# Tuning a minibinder against the Bromodomain-containing factor 2 bromodomain

An isoleucine on the target sits cradled by tyrosines and branched side chains from the binder's second and third helices. That target is the bromodomain of Bromodomain-containing factor 2 from Saccharomyces cerevisiae, and its partner is an 84-residue minibinder.

Target sequence: EAEELPPHQSKYLLSSIKATKRLKDARPFLKPVDPIALNIPHYFNYVQTPMDLSLIETKLQGNVYHSVEQVTSDFKTMVDNCLNFNGPESSISSMAKRIQKYFEKKLSAM

Starting binder: SAIEYLKELMEEDVKEVQNSDGSPAEKYEELVKLYRKFDEIGRELLVKFLKENPNDPEKIKKFKDEERELFKKFVEIIMEYKKQ

Here is the predicted structure of the unmutated complex.
């Protein structure tokens, strides 16, 4: 069976995700992209692995991550989905990059 | 499978809305509520699946792909009611 993250890492990562969610720039990433509400019905044609901060939080709470790298990979997927769908120069993509930088700083202090 | 079970529940609820007495606009709004309900259930099923299959990347990829395709079809159904 695969190992769970050590409890201290899991607690730190969960705290870091919760802190990230409180950032103003995190607002578009708090919940899954809703293709109907945003009127982008073809979203799933372009985004193969939807990801958002609430799913990362839920996975941390469920102890389904086996490494810090798996957490950072999901965070990167969330950011990359945004860059790829909206274009890297869009305001929402700038917000995604800023919360990624914030989270990476939290990871370096772990 | 969890995805087949999810699919059956979704189809049952969608059919109930489709057969109701509401206007197309009312059915659209009900289907949007169903989408949000099943999105949450699907996320819970994903977490359960990951716990049950902790080191099986092929099964995990298959589950995610099947779930995405199921929700893609659901969005298509909902958008047809927006056109009506």
């Amino acid at each position: 069976e695969a190992e769970e993250l050590p409890p201290h890492q899991s607690k730190y990562l969960l705290s870091s995700i919760k802190a990230t969610k409180r950032l103003k720039d995190a607002r578009p990433f708090l919940k899954p992209v809703d293709p109907i509400a945003l009127n982008i019905p073809h979203y799933f044609n372009y985004v193969q692995t939807p990801m958002d901060l609430s799913l990362i939080e839920t996975k941390l709470q469920g102890n389904v991550y086996h490494s810090v790298e798996q957490v950072t990979s999901d965070f990167k997927t969330m950011v990359d989905n945004c860059l790829n769908f909206n274009g890297p120069e869009s305001s929402i993509s700038s917000m995604a990059k800023r919360i990624q930088k914030y989270f990476e700083k939290k990871l370096s202090a772990m | 499978s969890a995805i087949e079970y999810l699919k059956e529940l979704m189809e049952e609820d969608v059919k109930e809305v489709q057969n109701s007495d509401g206007s197309p606009a009312e059915k659209y709004e009900e289907l949007v509520k169903l989408y949000r309900k099943f999105d949450e259930i699907g996320r819970e099923l994903l977490v359960k699946f990951l716990k049950e299959n902790p080191n099986d990347p092929e099964k995990i990829k298959k589950f995610k792909d099947e779930e995405r395709e199921l929700f893609k079809k659901f969005v298509e159904i909902i958008m047809e009611y927006k056109k009506q």

The isoleucine is the target's Ile36. Along with Pro35, Pro41 and Phe44 it offers a nonpolar surface, while the target's Asp34, Asp52 and Lys59 bring charge to the site.

Each round makes substitutions in the parent, the best design so far. All structures and shifts in binding are computed, and none has been checked by measurement.

## Round 1: Leu50→Glu and Arg68→Trp

Under this variant, interaction with the target is predicted to be strongly disfavoured. In the parent, Leu50 rests against the target's Lys59 and Val64, while Arg68 lies on the target's Phe44 and hydrogen-bonds to its Gln48. The variant cannot be placed reliably on the target, so its contacts offer no explanation. The starting design remains the parent.

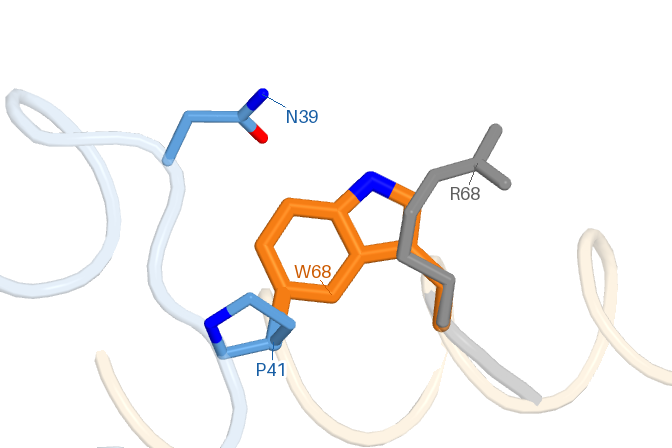
Arg68→Trp near target Asn39 and Pro41, with the old binder laid onto the new pose, the old side chain gray, the new one orange and target residues blue. In every panel, a dashed line is a polar contact in that particular model; the text goes by what most predictions agree on, which may be fewer bonds.

## Round 2: Ser23→Thr, Arg43→Gln, Leu50→Glu and Arg68→Trp

Binding is modelled for these substitutions, which hurt it badly. The previous pair returns, joined by a loop change away from the interface and the removal of Arg43, which forms a salt bridge with the target's Asp52. Again no dependable pose emerges, so the damage cannot be apportioned, and the set is dropped.

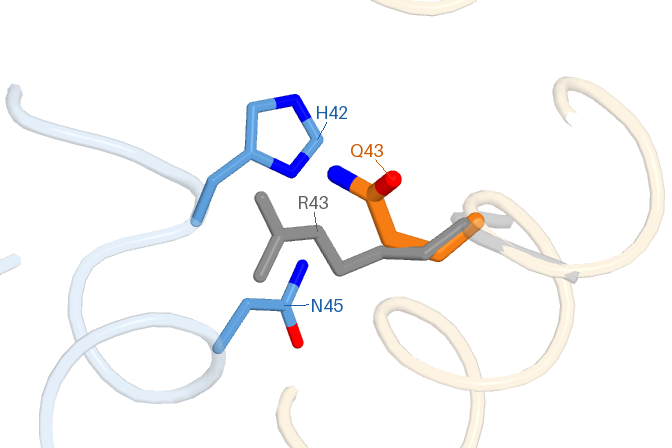
Arg43→Gln with target His42 and Asn45, the old binder overlaid on the new pose.

## Round 3: Lys51→Ser, Pro54→His, Arg68→Thr and Lys72→His

With these substitutions, the binder is expected to grip the target far worse. The parent's Lys51 leans on target Gly62 and Val64, its Pro54 on target Ala2, and its Arg68 and Lys72 on target Phe44. Lysine and arginine have long nonpolar stems that shorter replacements may fail to match, though the new pose is too uncertain to tell. The parent stays.

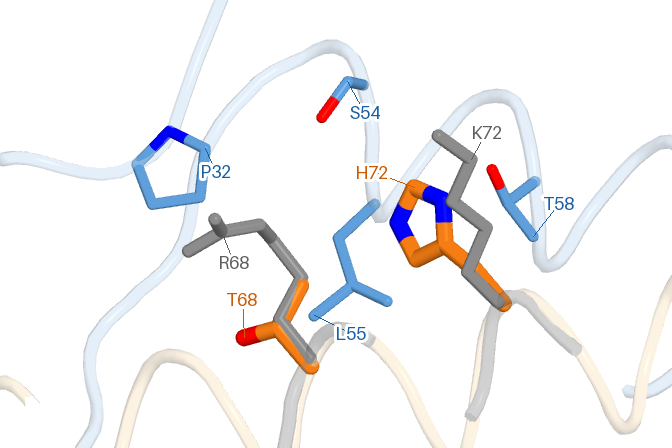
Arg68→Thr and Lys72→His with target Pro32, Ser54, Leu55 and Thr58, the old binder overlaid on the new pose.

## Round 4: Glu8→Lys and Ile78→Thr

Under this pair, interaction is predicted to be favoured. Binder position 8, in the first helix, makes no lasting contact with either side chain. The smaller Thr78 still meets the target's Ile36, and the binder's Phe74 now joins it there. Threonine may let the cluster settle differently, but the charge reversal could also contribute. Both substitutions are carried forward.

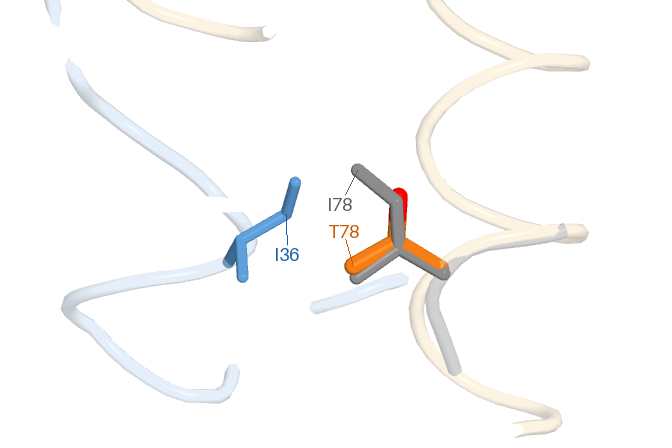
Ile78→Thr beside target Ile36.

## Round 5: Asp39→Val, Leu50→Glu, Pro54→Ala and Arg68→Trp

Binding is computed for this set, which helps it. The binder's Glu50 forms a salt bridge with target Lys59 while still touching target Val64. Its Trp68 covers the target's Phe44 and Gln48, trading arginine's hydrogen bonds to Gln48 for bonds to the target backbone at Phe44 and Val47. Binder Val39 puts a nonpolar group against target Pro32, plausibly a better match than aspartate, while binder Ala54 loses a backbone hydrogen bond to target His66.

The same Glu50 and Trp68 fare badly in round 1, so their effect apparently depends on Val39, Ala54 or the round 4 changes. All four substitutions enter the parent.

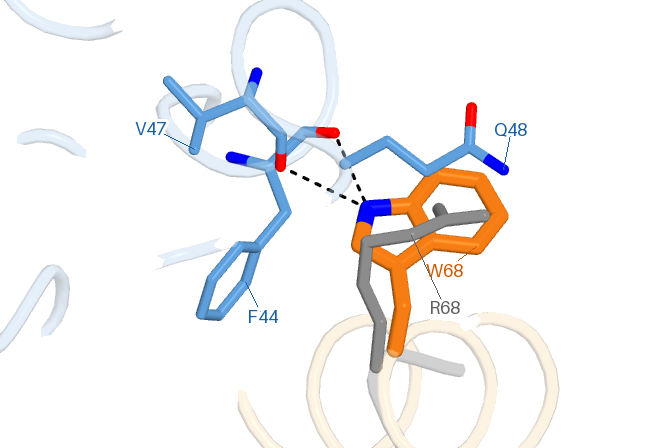
Arg68→Trp with target Phe44, Val47 and Gln48.

## Round 6: Val32→Ser and Arg43→Gln

With these substitutions, the binder is predicted to grip better. Its Gln43 replaces the salt bridge to target Asp52 with a hydrogen bond and stays on target Leu55, but lets go of the target's Pro32 and Ser54. Binder Ser32, like valine, only grazes target Ile36, yet the binder's Tyr28 gains a hydrogen bond to that residue's backbone. Perhaps serine gives the tyrosine room. Both substitutions are kept.

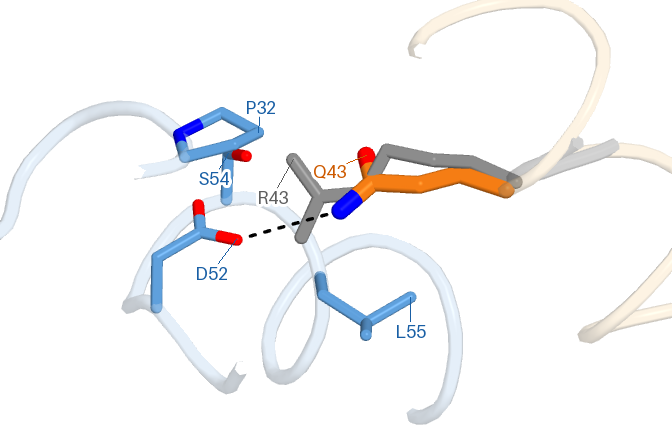
Arg43→Gln among target Pro32, Asp52, Ser54 and Leu55.

## Round 7: Trp68→Arg, Phe71→Leu, Lys72→Tyr and Lys82→Ser

Under this variant, interaction is expected to be essentially unaffected. The binder's Arg68, Leu71 and Tyr72 all keep contact with target Phe44, and Tyr72 adds hydrogen bonds to the target's His42 and Asn45. However, binder Ser82 loses lysine's bond to target Asn39, and the binder's Tyr28 loses its backbone bond. Gains and losses may cancel, and the parent is retained.

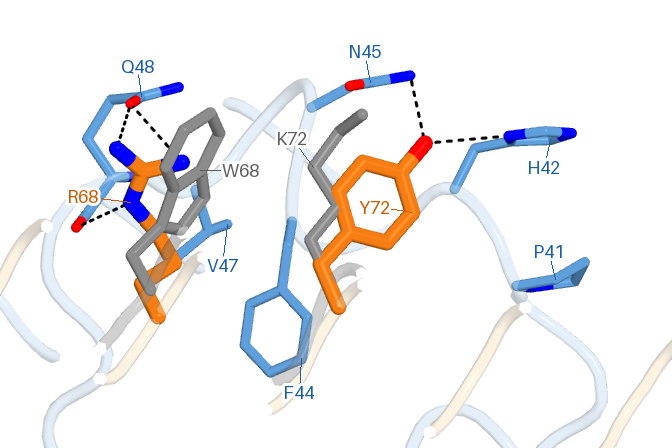
Trp68→Arg and Lys72→Tyr around target His42, Phe44, Asn45 and Gln48.

## Round 8: Val75→Met and Thr78→Tyr

Binding is modelled for this pair, which hurts it. The parent's Val75 nestles among the target's Pro35, Ile36, Pro41 and Phe44, whereas methionine misses Pro35. Binder Tyr78 reaches target Pro41, but the binder's Tyr28 leaves target Ile36 and its Gln43 loses the bond to target Asp52. The extra bulk probably disturbs an already snug fit, and neither change is kept.

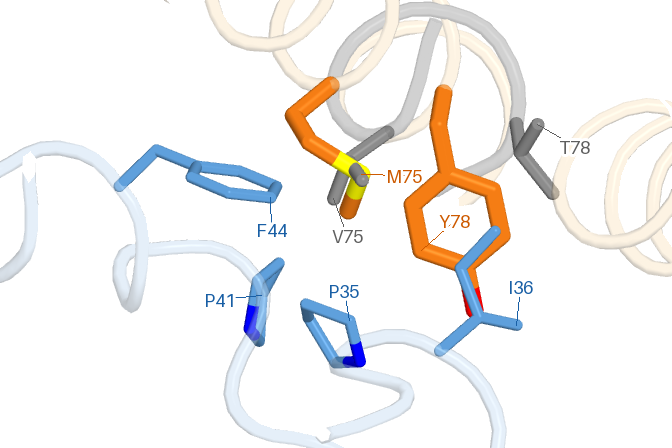
Val75→Met and Thr78→Tyr with target Pro35, Ile36, Pro41 and Phe44.

## Round 9: Gln43→Arg and Trp68→Arg

With both original arginines restored, the predicted grip is about the same. Binder Arg43 recovers its salt bridge to target Asp52, and binder Arg68 hydrogen-bonds to the target's Gln48 and Phe44 backbone while lying against both residues. These positions seem to accept more than one way of combining packing with hydrogen bonding. The parent is unchanged.

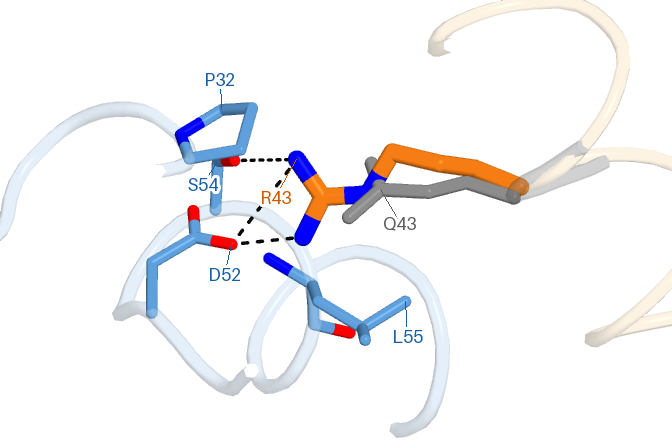
Gln43→Arg with target Pro32, Asp52, Ser54 and Leu55.

## Round 10: Ser32→Ile and Val47→Ser

Under this pair, interaction is computed to be heavily disfavoured. The parent's Ser32 only brushes target Ile36, and its Val47 skims the target's Leu55, Thr58, Lys59 and Val64. Such light contacts do not explain the drop, and the variant has no trustworthy pose. Crowding at binder position 32 or lost nonpolar surface at 47 are possibilities. The pair is discarded.

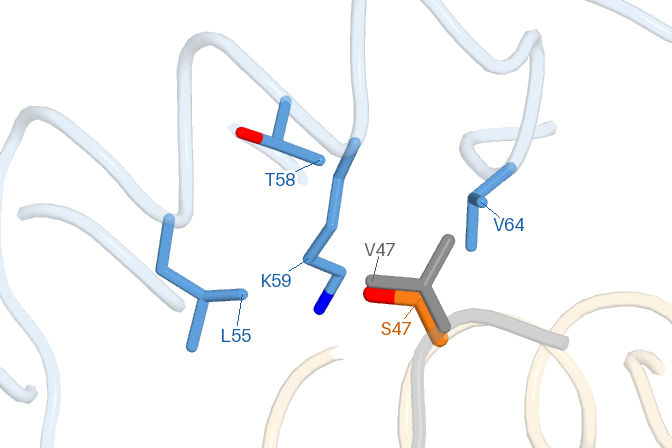
Val47→Ser with target Leu55, Thr58, Lys59 and Val64.

## Round 11: Gly42→Ser, Ala54→Pro, Trp68→Tyr and Ile77→Leu

Binding is predicted for this set, which hurts it slightly. Binder Tyr68 preserves tryptophan's packing and its bond to the target's Phe44 backbone, but lacks the one to target Val47. Binder Pro54 regains a backbone bond to target His66, while positions 42 and 77 stay off the interface. The smaller ring may account for the dip, though nothing isolates it. The parent stands.

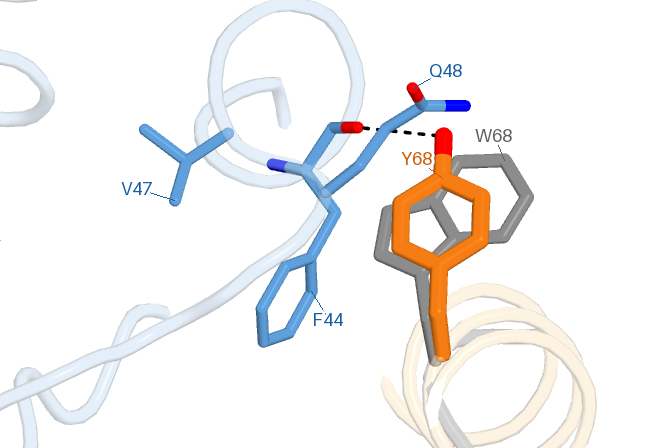
Trp68→Tyr beside target Phe44, Val47 and Gln48.

## Round 12: Glu50→Lys and Trp68→Arg

With these substitutions, the binder is modelled to grip far worse. Its salt bridge to target Lys59 gives way to a positive charge beside that same lysine. Binder Arg68 resumes its familiar contacts with the target's Phe44 and Gln48. Because the variants carrying that arginine hold level in rounds 7 and 9, repulsion at position 50 is the likelier cause. Neither change is adopted.

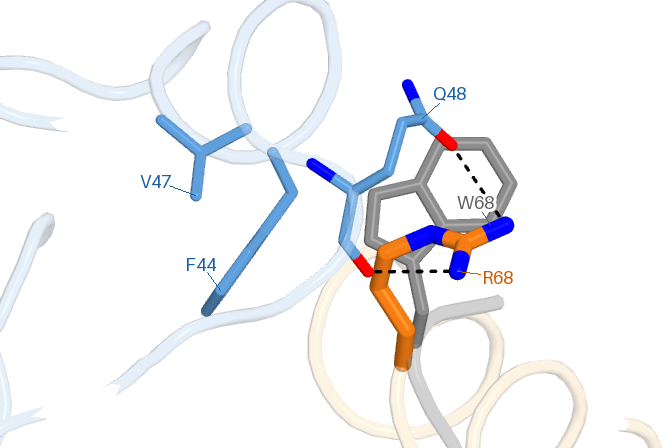
Trp68→Arg with target Phe44, Val47 and Gln48.

## Round 13: Tyr35→Val, Gln43→Tyr, Lys64→Asn and Asp65→Leu

Under this variant, interaction is predicted to be sharply disfavoured. The parent's Tyr35 spans the target's Asp34, Pro35 and Ile36, but valine reaches only Ile36. Binder Leu65 touches target Gln48 without aspartate's hydrogen bond, binder Tyr43 still bonds to target Asp52, and binder Asn64 removes a positive charge near target Lys59. Losing the broad ring at position 35 is a plausible cause, though not a separable one. The parent carries on.

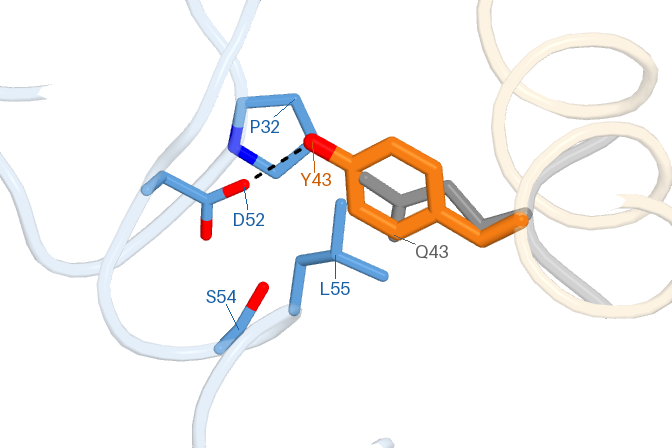
Gln43→Tyr among target Pro32, Asp52, Ser54 and Leu55.

## Round 14: Ser23→Thr and Asp65→Glu

Binding is computed for this pair, which neither helps nor hurts appreciably. Binder position 23 remains clear of the target, and Glu65 gives up the hydrogen bond to target Gln48. That bond may be dispensable, or offset by new contacts such as binder Glu50 against target Val64. The parent is kept.

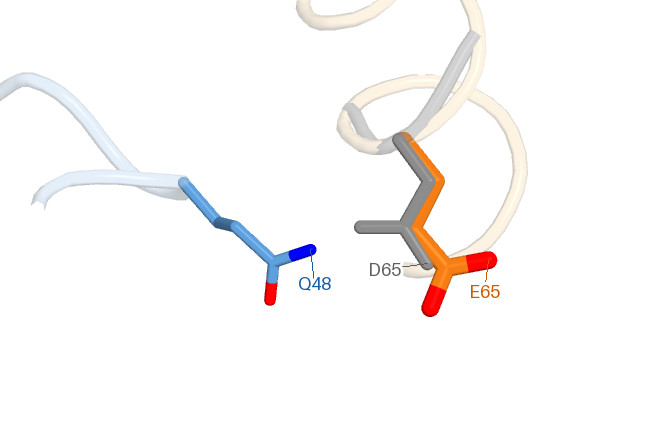
Asp65→Glu with target Gln48.

## Round 15: Met10→Val, Glu40→Lys, Glu52→Asp and Lys64→Ile

With these substitutions, the expected grip is worse. Binder Ile64 removes the like charge near target Lys59 but hardly reaches target Thr49, and the other substituted positions make no lasting contact. Meanwhile, the binder's Trp68 loses its hydrogen bonds to the target backbone. An indirect shift of the helices could outweigh the relief from repulsion. The set is dropped.

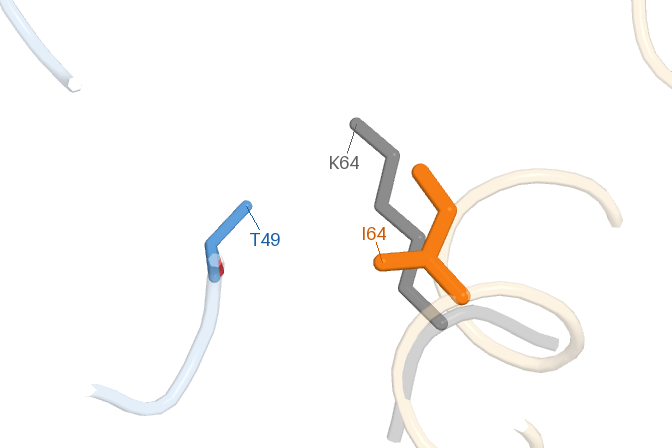
Lys64→Ile near target Thr49.

## Round 16: Ser32→Val and Phe49→Val

Under this pair, interaction is predicted to be slightly disfavoured. Binder Val32 only grazes target Ile36, as serine does, but the binder's Tyr28 loses its hydrogen bond there, mirroring round 6. That suggests an indirect role for serine. Binder position 49 has no lasting target contact, though shrinking it could affect the fold. The parent stays.

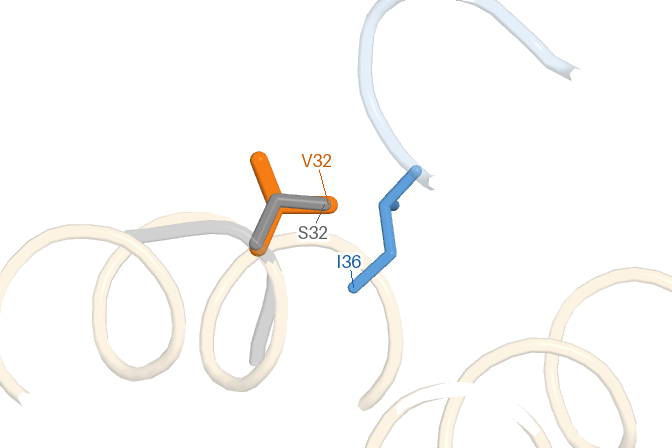
Ser32→Val beside target Ile36.

## The final design

The best design comes from round 6 and is predicted to bind far better than the start. It carries Glu8→Lys, Val32→Ser, Asp39→Val, Arg43→Gln, Leu50→Glu, Pro54→Ala, Arg68→Trp and Ile78→Thr.

Final binder: SAIEYLKKLMEEDVKEVQNSDGSPAEKYEELSKLYRKFVEIGQELLVKFEKENANDPEKIKKFKDEEWELFKKFVEITMEYKKQ

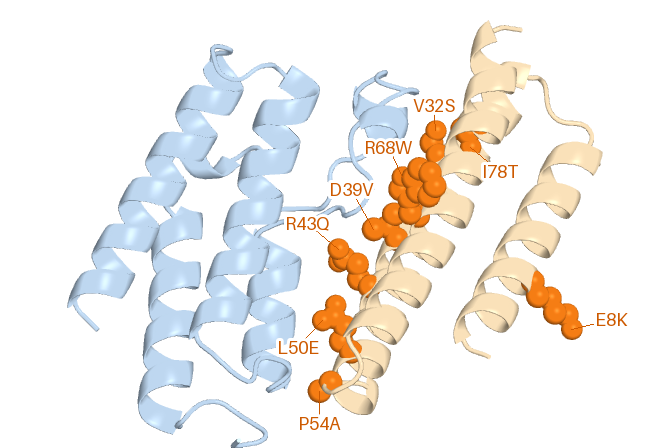
The whole final complex, with the target pale blue, the binder pale orange and side chains that differ from the start as orange spheres.

## What this target wants from a binder

The predictions favour a close, uncrowded fit around the target's Ile36. The binder supplies it with aromatic Tyr28 and Tyr35, compact Val75 and Thr78, and flexible Met79, with a small Ser32 alongside.

At the target's Phe44, they favour a large side chain at binder position 68 that both packs and donates hydrogen bonds, supported by positions 71 and 72. Tryptophan and arginine both appear to serve.

Among the charges, the favoured binder places Glu50 opposite target Lys59, Arg36 opposite target Asp34, and glutamine or arginine at position 43 opposite target Asp52. Its nonpolar Val39 covers target Pro32.

The predictions argue against a positive charge at binder position 50, extra bulk at 75 and 78 together, a small residue at 35, and isoleucine at 32 paired with serine at 47. These lessons come from combined substitutions, so context matters: the predictions disfavour Glu50 with Trp68 in the starting binder, yet favour a design that carries them alongside other changes.